Nanobody edits against a Caldimicrobium DUF1844 protein

The target is a DUF1844 domain-containing protein from Caldimicrobium sp., possibly a single domain of it: MVFFVRARYYFSYAESLLKEVQSGTRPLTPSLALDIFSLGLKAIYALEVAKPEEQKPSLEELVQRVSASVSPGLKRLIFELKEELKGLSSEDIAQKQAIIIEKLSEYLMLIKEELKPIL

The starting nanobody, numbered sequentially along its chain, is: QVQLAETGGGLVQPGGARTLSCAASESIDSFMLMGWYRQAPGKPRELVAEIARNGETEYGDSLKGRFTISRDNAANTVNLQMNNLAPEDTALYYCNAEPDDLPDFDYYWGQGTQVTVSS

Co-folded model of the target and the binder:
Amino acid sequence: MVFFVRARYYFSYAESLLKEVQSGTRPLTPSLALDIFSLGLKAIYALEVAKPEEQKPSLEELVQRVSASVSPGLKRLIFELKEELKGLSSEDIAQKQAIIIEKLSEYLMLIKEELKPIL
Amino acid sequence: QVQLAETGGGLVQPGGARTLSCAASESIDSFMLMGWYRQAPGKPRELVAEIARNGETEYGDSLKGRFTISRDNAANTVNLQMNNLAPEDTALYYCNAEPDDLPDFDYYWGQGTQVTVSS
Repeated sequence: MVFFVRARYYFSYAESLLKEVQSGTRPLTPSLALDIFSLGLKAIYALEVAKPEEQKPSLEELVQRVSASVSPGLKRLIFELKEELKGLSSEDIAQKQAIIIEKLSEYLMLIKEELKPIL
Repeated sequence: QVQLAETGGGLVQPGGARTLSCAASESIDSFMLMGWYRQAPGKPRELVAEIARNGETEYGDSLKGRFTISRDNAANTVNLQMNNLAPEDTALYYCNAEPDDLPDFDYYWGQGTQVTVSS
């Protein structure tokens, strides 16, 4: 568990970004939604990898590796978010913003539960 | 492109001390994480120390108590103080930085600086 600092930092940054969106200080964009999702995956991935990879994992690799090791509820939400965020346009964000924020909030809450031993 | 430049390597006698410095082409506050890694011949690259933007630090298991990582915002460097050096510390030491460039695991690596502890 060499990457406790890395895992905590990724998660706290994801939380910070979502809080800015929820407070209205930062608009939700497709790229920001994906950033929050990816940071949550990186937090779990940092606990599973003994050292940083010399090559960066793709989002697909992150989803695959992380979803295999988490609770069934979080696994389901990871796949739902992956599909929801796939190819998301700015127009889609305007229509689905409340649902995406709610899913990201639940997602980070479940990520937090997975990280609880090191928080 | 971010550039990382390591300095401070060289030949040192057993029991000696060295400070490695990593200068970045951008403000070190623009990176979520910075750290030092090392690779001895025939061995995998391993964590020496990393430091998060919030100042939290983590060390490789074999290195605590002898090595100290720190940030120097005035010099814009991340430094590694190494004390009580032994032949097993002989390695190529790499600086690593992870920027705010989301969502990928983008890592910037320096070219490395050689530390050689002669017997």

All structures and effects on binding are computed estimates, untested by experiment.

The first step, E50F in CDR2, probably lowers affinity for the target, according to the model. The binder's Glu50 forms a salt bridge with target Arg6, which phenylalanine cannot do. The variant has no reliable bound pose, so the lost charge pair is only a plausible cause. The starting design remains the parent sequence.

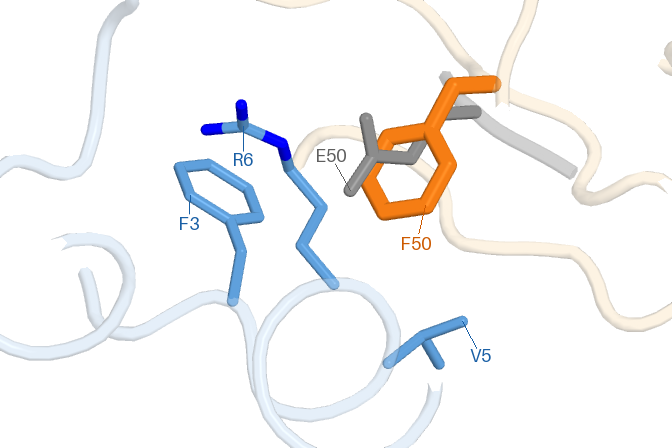
E50F beside target Phe3, Val5 and Arg6, with the old side chain gray, the new one orange and target residues blue. In every panel, a dashed line is a polar contact in that particular model; the text goes by what most predictions agree on, which may be fewer bonds.

Bearing F105W in CDR3, the binder is predicted to bind with about the same strength. Phe105 rests against target Lys42 and Lys56. Tryptophan keeps the Lys42 contact, reaches Leu62 and trades packing on Lys56 for a backbone hydrogen bond. Either ring appears to serve, and Phe105 stays.

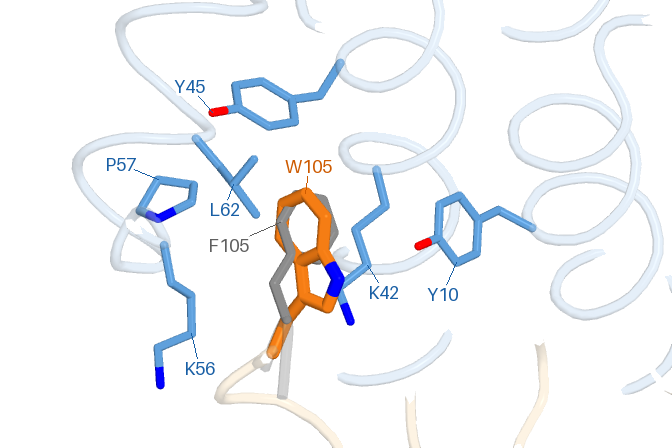
F105W with target Tyr10, Lys42, Tyr45, Lys56, Pro57 and Leu62.

Against the parent sequence, P103V likely wins on predicted binding. Pro103 in CDR3 lies against target Leu34, whereas valine makes a backbone hydrogen bond to target Lys56. Binder Leu102 also bonds to Lys56 and Asp106 meets target Gln55, while Glu56 loses contact with target Val5. Removing the proline ring may let the loop settle differently. The edit is carried forward.

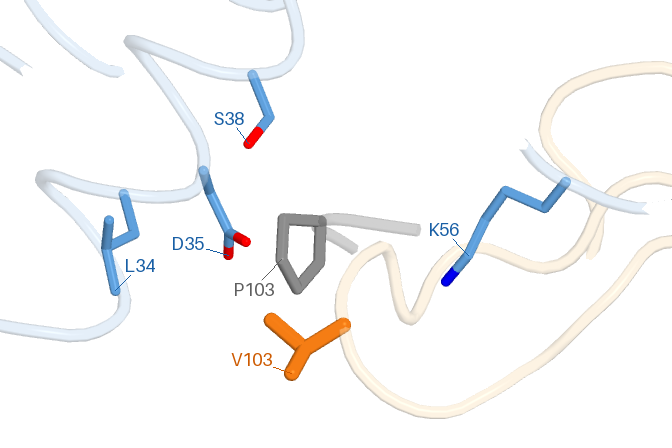
P103V with target Leu34, Asp35, Ser38 and Lys56.

In the model, L33K in CDR1 sharply lowers affinity. Leu33 packs against target Arg6 and Tyr10, and with lysine no dependable pose emerges. A positive charge beside an arginine, in place of a hydrophobic contact, is a likely reason. Leu33 is retained.

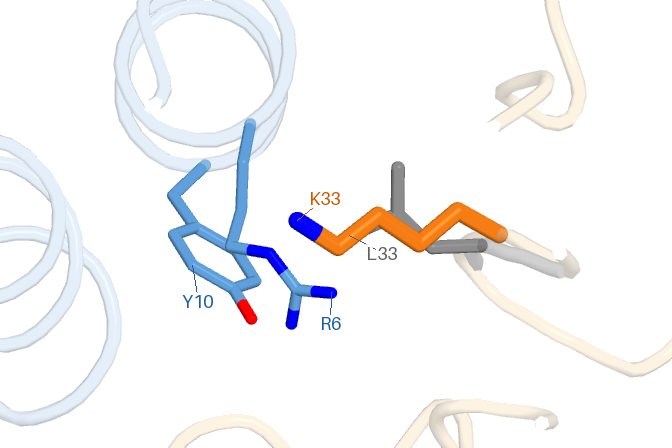
L33K laid onto the parent's pose, with target Arg6 and Tyr10.

With N54I, the binder is expected to bind less strongly. Asn54 in CDR2 leans on target Tyr9, but isoleucine finds no lasting partner. Contacts also shift in CDR3, where Leu102 loses its hydrogen bond to target Lys56 while other contacts form. The branched side chain may fit the CDR2 loop poorly, and the edit is dropped.

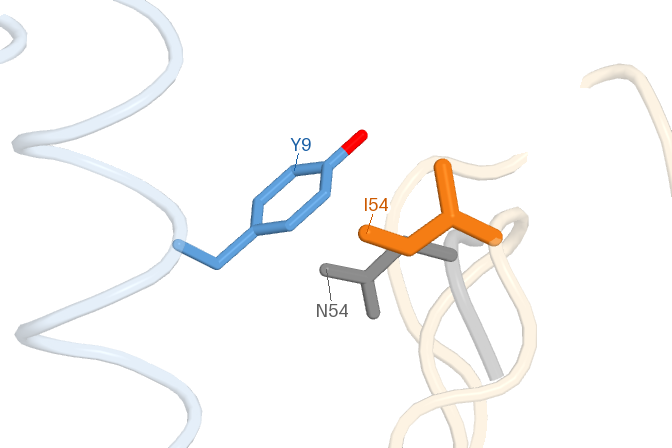
N54I with target Tyr9.

A52Y likely ties with the parent sequence on computed binding. Ala52 in CDR2 touches target Tyr9; tyrosine also reaches Val5 and Arg6 and hydrogen bonds to the Arg6 backbone. However, binder Leu33 loses its packing on target Arg6 and Tyr10, and binder Arg53 its hydrogen bond to Tyr9. The ring seems to gain at its neighbors' expense, and Ala52 stays.

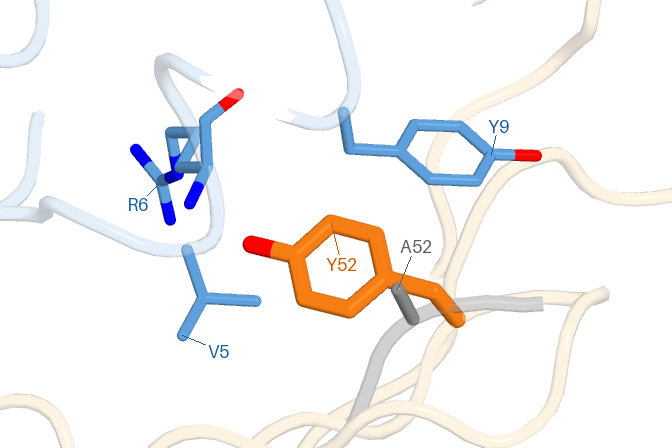
A52Y with target Val5, Arg6 and Tyr9.

The next step, L33F, greatly boosts predicted affinity. Phenylalanine keeps leucine's contacts with target Arg6 and Tyr10 and adds Val5 and Tyr9, with no contacts lost elsewhere. A broad aromatic face appears well matched to this helical patch of tyrosine rings and aliphatic carbon. Phe33 joins Val103 in the parent sequence.

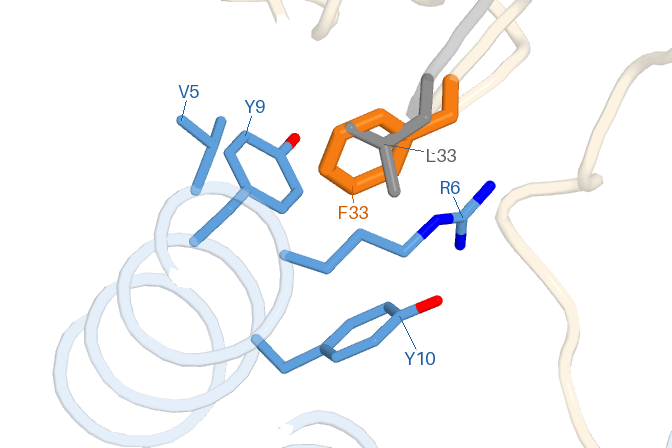
L33F with target Val5, Arg6, Tyr9 and Tyr10.

Carrying E56D in CDR2, the binder has essentially unchanged modeled affinity. Binder Glu56 only grazes target Val5 and Arg8, and the shorter aspartate just brushes Val5, while framework Leu47 picks up target Met1. Shortening so loosely engaged an acid seems to matter little. The edit is not kept.

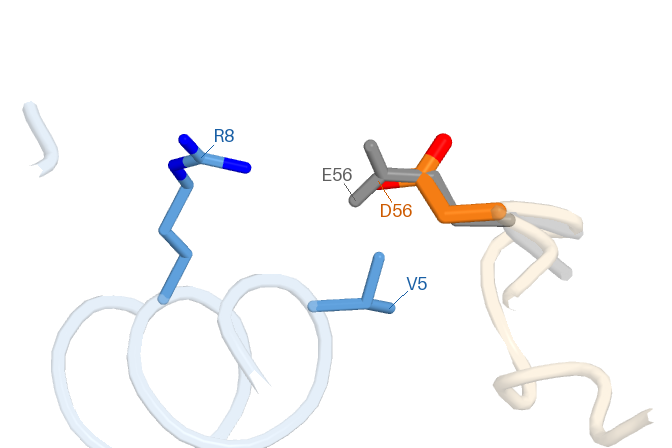
E56D with target Val5 and Arg8.

Against the parent sequence, R53Y likely loses by a wide margin in predicted binding. Arg53 in CDR2 both packs against target Tyr9 and hydrogen bonds to it, and tyrosine preserves only the packing. Binder Phe33 also loses target Val5, and Asp100 its hydrogen bond to target Tyr13. A rigid ring may be unable to place its polar group as flexible arginine does. Arg53 remains.

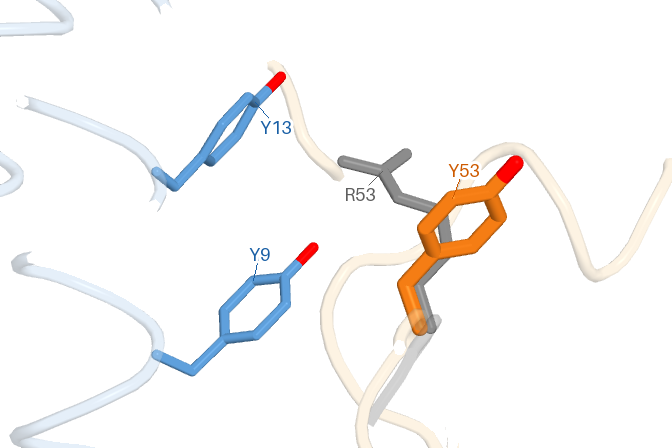
R53Y with target Tyr9 and Tyr13.

According to the model, L102M in CDR3 probably does not alter affinity. Methionine gives up leucine's packing on target Leu39 and Lys42 but keeps the backbone hydrogen bond to Lys56. Meanwhile, binder Glu56 engages target Val5 and forms a salt bridge with Arg8. These changes may offset one another, and the parent sequence stands.

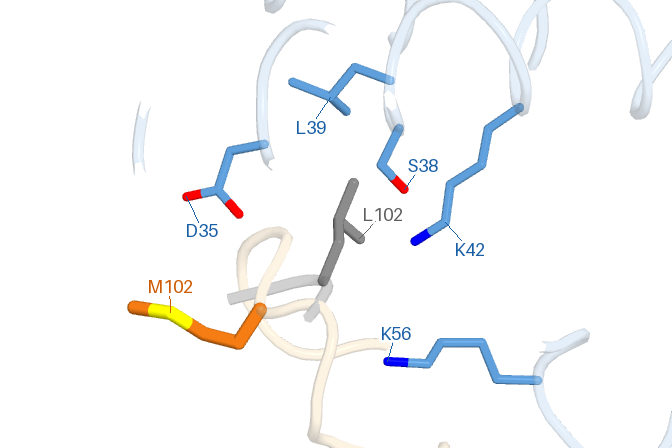
L102M with target Asp35, Ser38, Leu39, Lys42 and Lys56.

Bearing F33V, the binder is predicted to bind less strongly. Of the four target residues under the phenylalanine ring, valine reaches only Arg6, and new contacts from binder Glu50 and Glu56 evidently do not compensate. Together with the leucine and lysine variants, this suggests that position 33 needs breadth as well as hydrophobicity. Phe33 is kept.

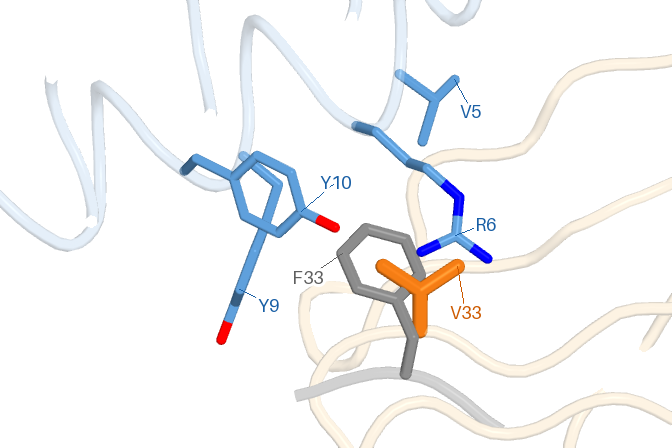
F33V with target Val5, Arg6, Tyr9 and Tyr10.

The CDR2 pair R53E+Y59N likely loses to the parent sequence on modeled binding. Glutamate retains arginine's hydrogen bond and packing with target Tyr9. Asparagine loses the faint contact of Tyr59 with target Met1, and binder Ala52 slips off Tyr9. These small changes do not clearly explain the result, and neither edit can be blamed alone. Both are dropped.

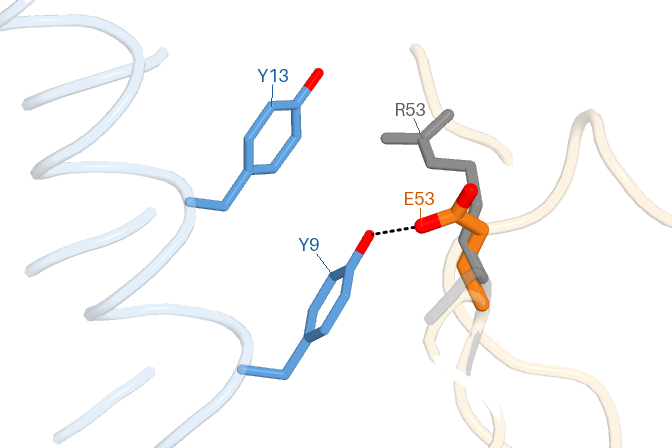
R53E with target Tyr9 and Tyr13.

In the model, L102P+D104E in CDR3 probably boosts affinity. Leu102 packs on target Leu39 and Lys42 and bonds through its backbone to Lys56, which Asp104 scarcely reaches. After the edits, Pro102 lies against target Asp35 and Leu39, and both new residues make backbone hydrogen bonds to Lys42. Binder Phe105 loses its own bond to Lys56 but gains target Tyr45 and Leu62, while Phe33 loses Val5. The loop appears to reseat around Lys42, perhaps stiffened by proline, though the two contributions cannot be separated. Both edits are carried forward.

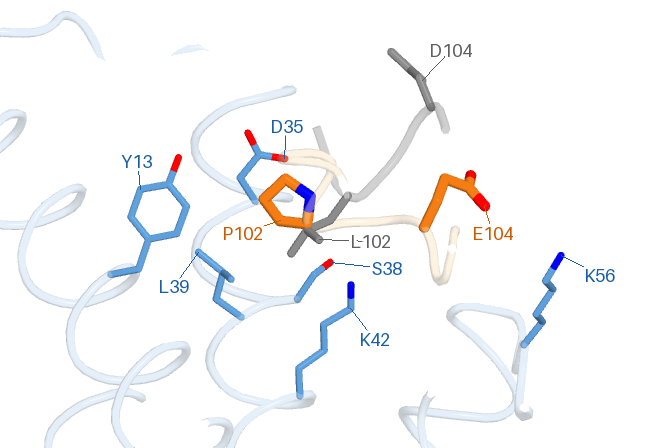
L102P+D104E with target Tyr13, Asp35, Ser38, Leu39, Lys42 and Lys56.

With P99K in CDR3, the binder is expected to bind more strongly. Neither proline nor lysine holds a contact with the target, so the effect is presumably indirect. Binder Asp101 gains a backbone hydrogen bond to target Lys42, Pro102 reaches target Tyr13, and Tyr107 reaches target Lys56. A freer backbone may help these neighbors settle. Lys99 enters the parent sequence.

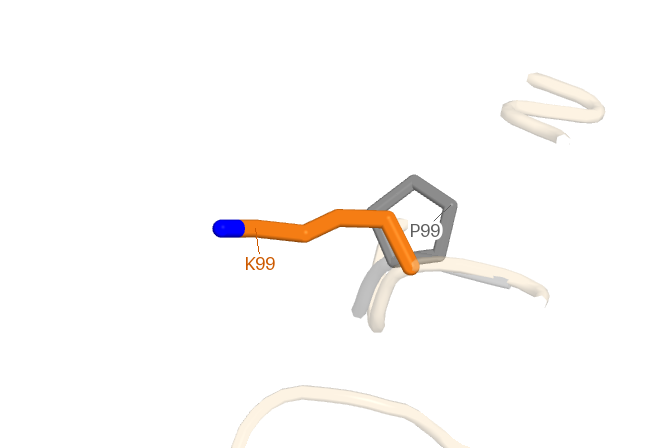
P99K, with no target residue close enough to be drawn.

Against the parent sequence, E50H likely loses on predicted binding. Glu50 packs on target Phe3 and Arg6 and forms a salt bridge with the latter; histidine keeps only the Arg6 packing. Binder Glu98 also loses its salt bridge to Arg6, and Tyr107 its hydrogen bond to the backbone of target Pro52. As with phenylalanine at this position, removing the negative charge seems costly. Glu50 stays.

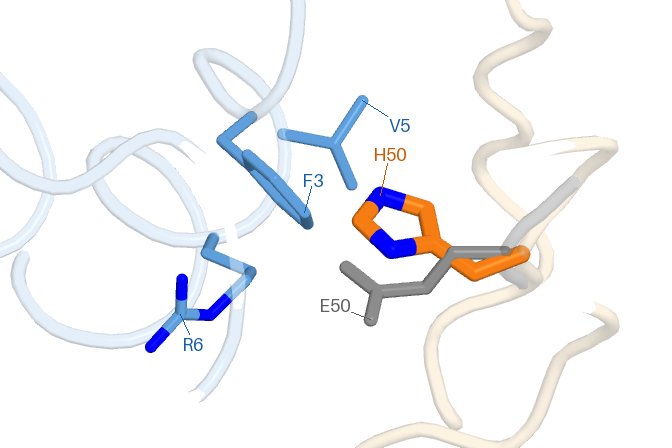
E50H with target Phe3, Val5 and Arg6.

The step D101E+F105L in CDR3 greatly lowers computed affinity. Asp101 makes a backbone hydrogen bond to target Lys42, whereas glutamate merely skims Lys56. Phe105 nestles among target Lys42, Tyr45, Lys56, Pro57 and Leu62, of which leucine keeps only Lys56. Binder Pro102 also loses target Tyr13, and Tyr107 its bond to target Pro52. Loss of the ring is a plausible cause, but the edits are not tested separately. Neither is kept.

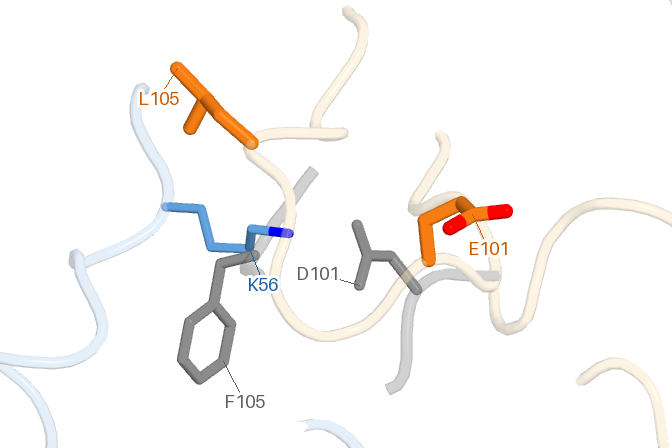
D101E+F105L with target Lys56, the parent binder laid onto the variant's pose.

The best design overall carries L33F+P99K+L102P+P103V+D104E. It has a confidently modeled interface and is predicted to bind far better than the starting nanobody: QVQLAETGGGLVQPGGARTLSCAASESIDSFMFMGWYRQAPGKPRELVAEIARNGETEYGDSLKGRFTISRDNAANTVNLQMNNLAPEDTALYYCNAEKDDPVEFDYYWGQGTQVTVSS

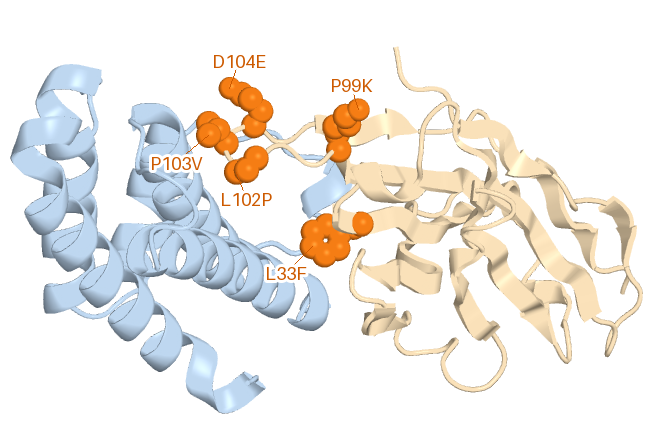
The final complex, with the target pale blue, the binder pale orange and side chains that differ from the start as orange spheres.

The predictions favor a binder that covers the target's helical patch of Val5, Arg6, Tyr9 and Tyr10 with a broad hydrophobic side chain at position 33, phenylalanine being the best tried. Binder Glu50 and Glu98 supply negative charge to target Arg6, while Arg53 and Asn54 offer polar side chains to target Tyr9. In CDR3, the favored arrangement has an aromatic ring at 105 among target Lys42, Tyr45, Lys56, Pro57 and Leu62, and backbone hydrogen bonds from positions 101, 102 and 104 to Lys42. Proline placement seems to matter: the best loop has it at 102, alongside Glu104, with lysine at 99 and valine at 103.

The predictions argue against a small or positively charged residue at 33, loss of the acid at 50, tyrosine at 53, isoleucine at 54, and the pairs R53E+Y59N and D101E+F105L. Larger rings at 52 or 105 bring no expected gain, since new contacts appear to help only when they outweigh those they displace.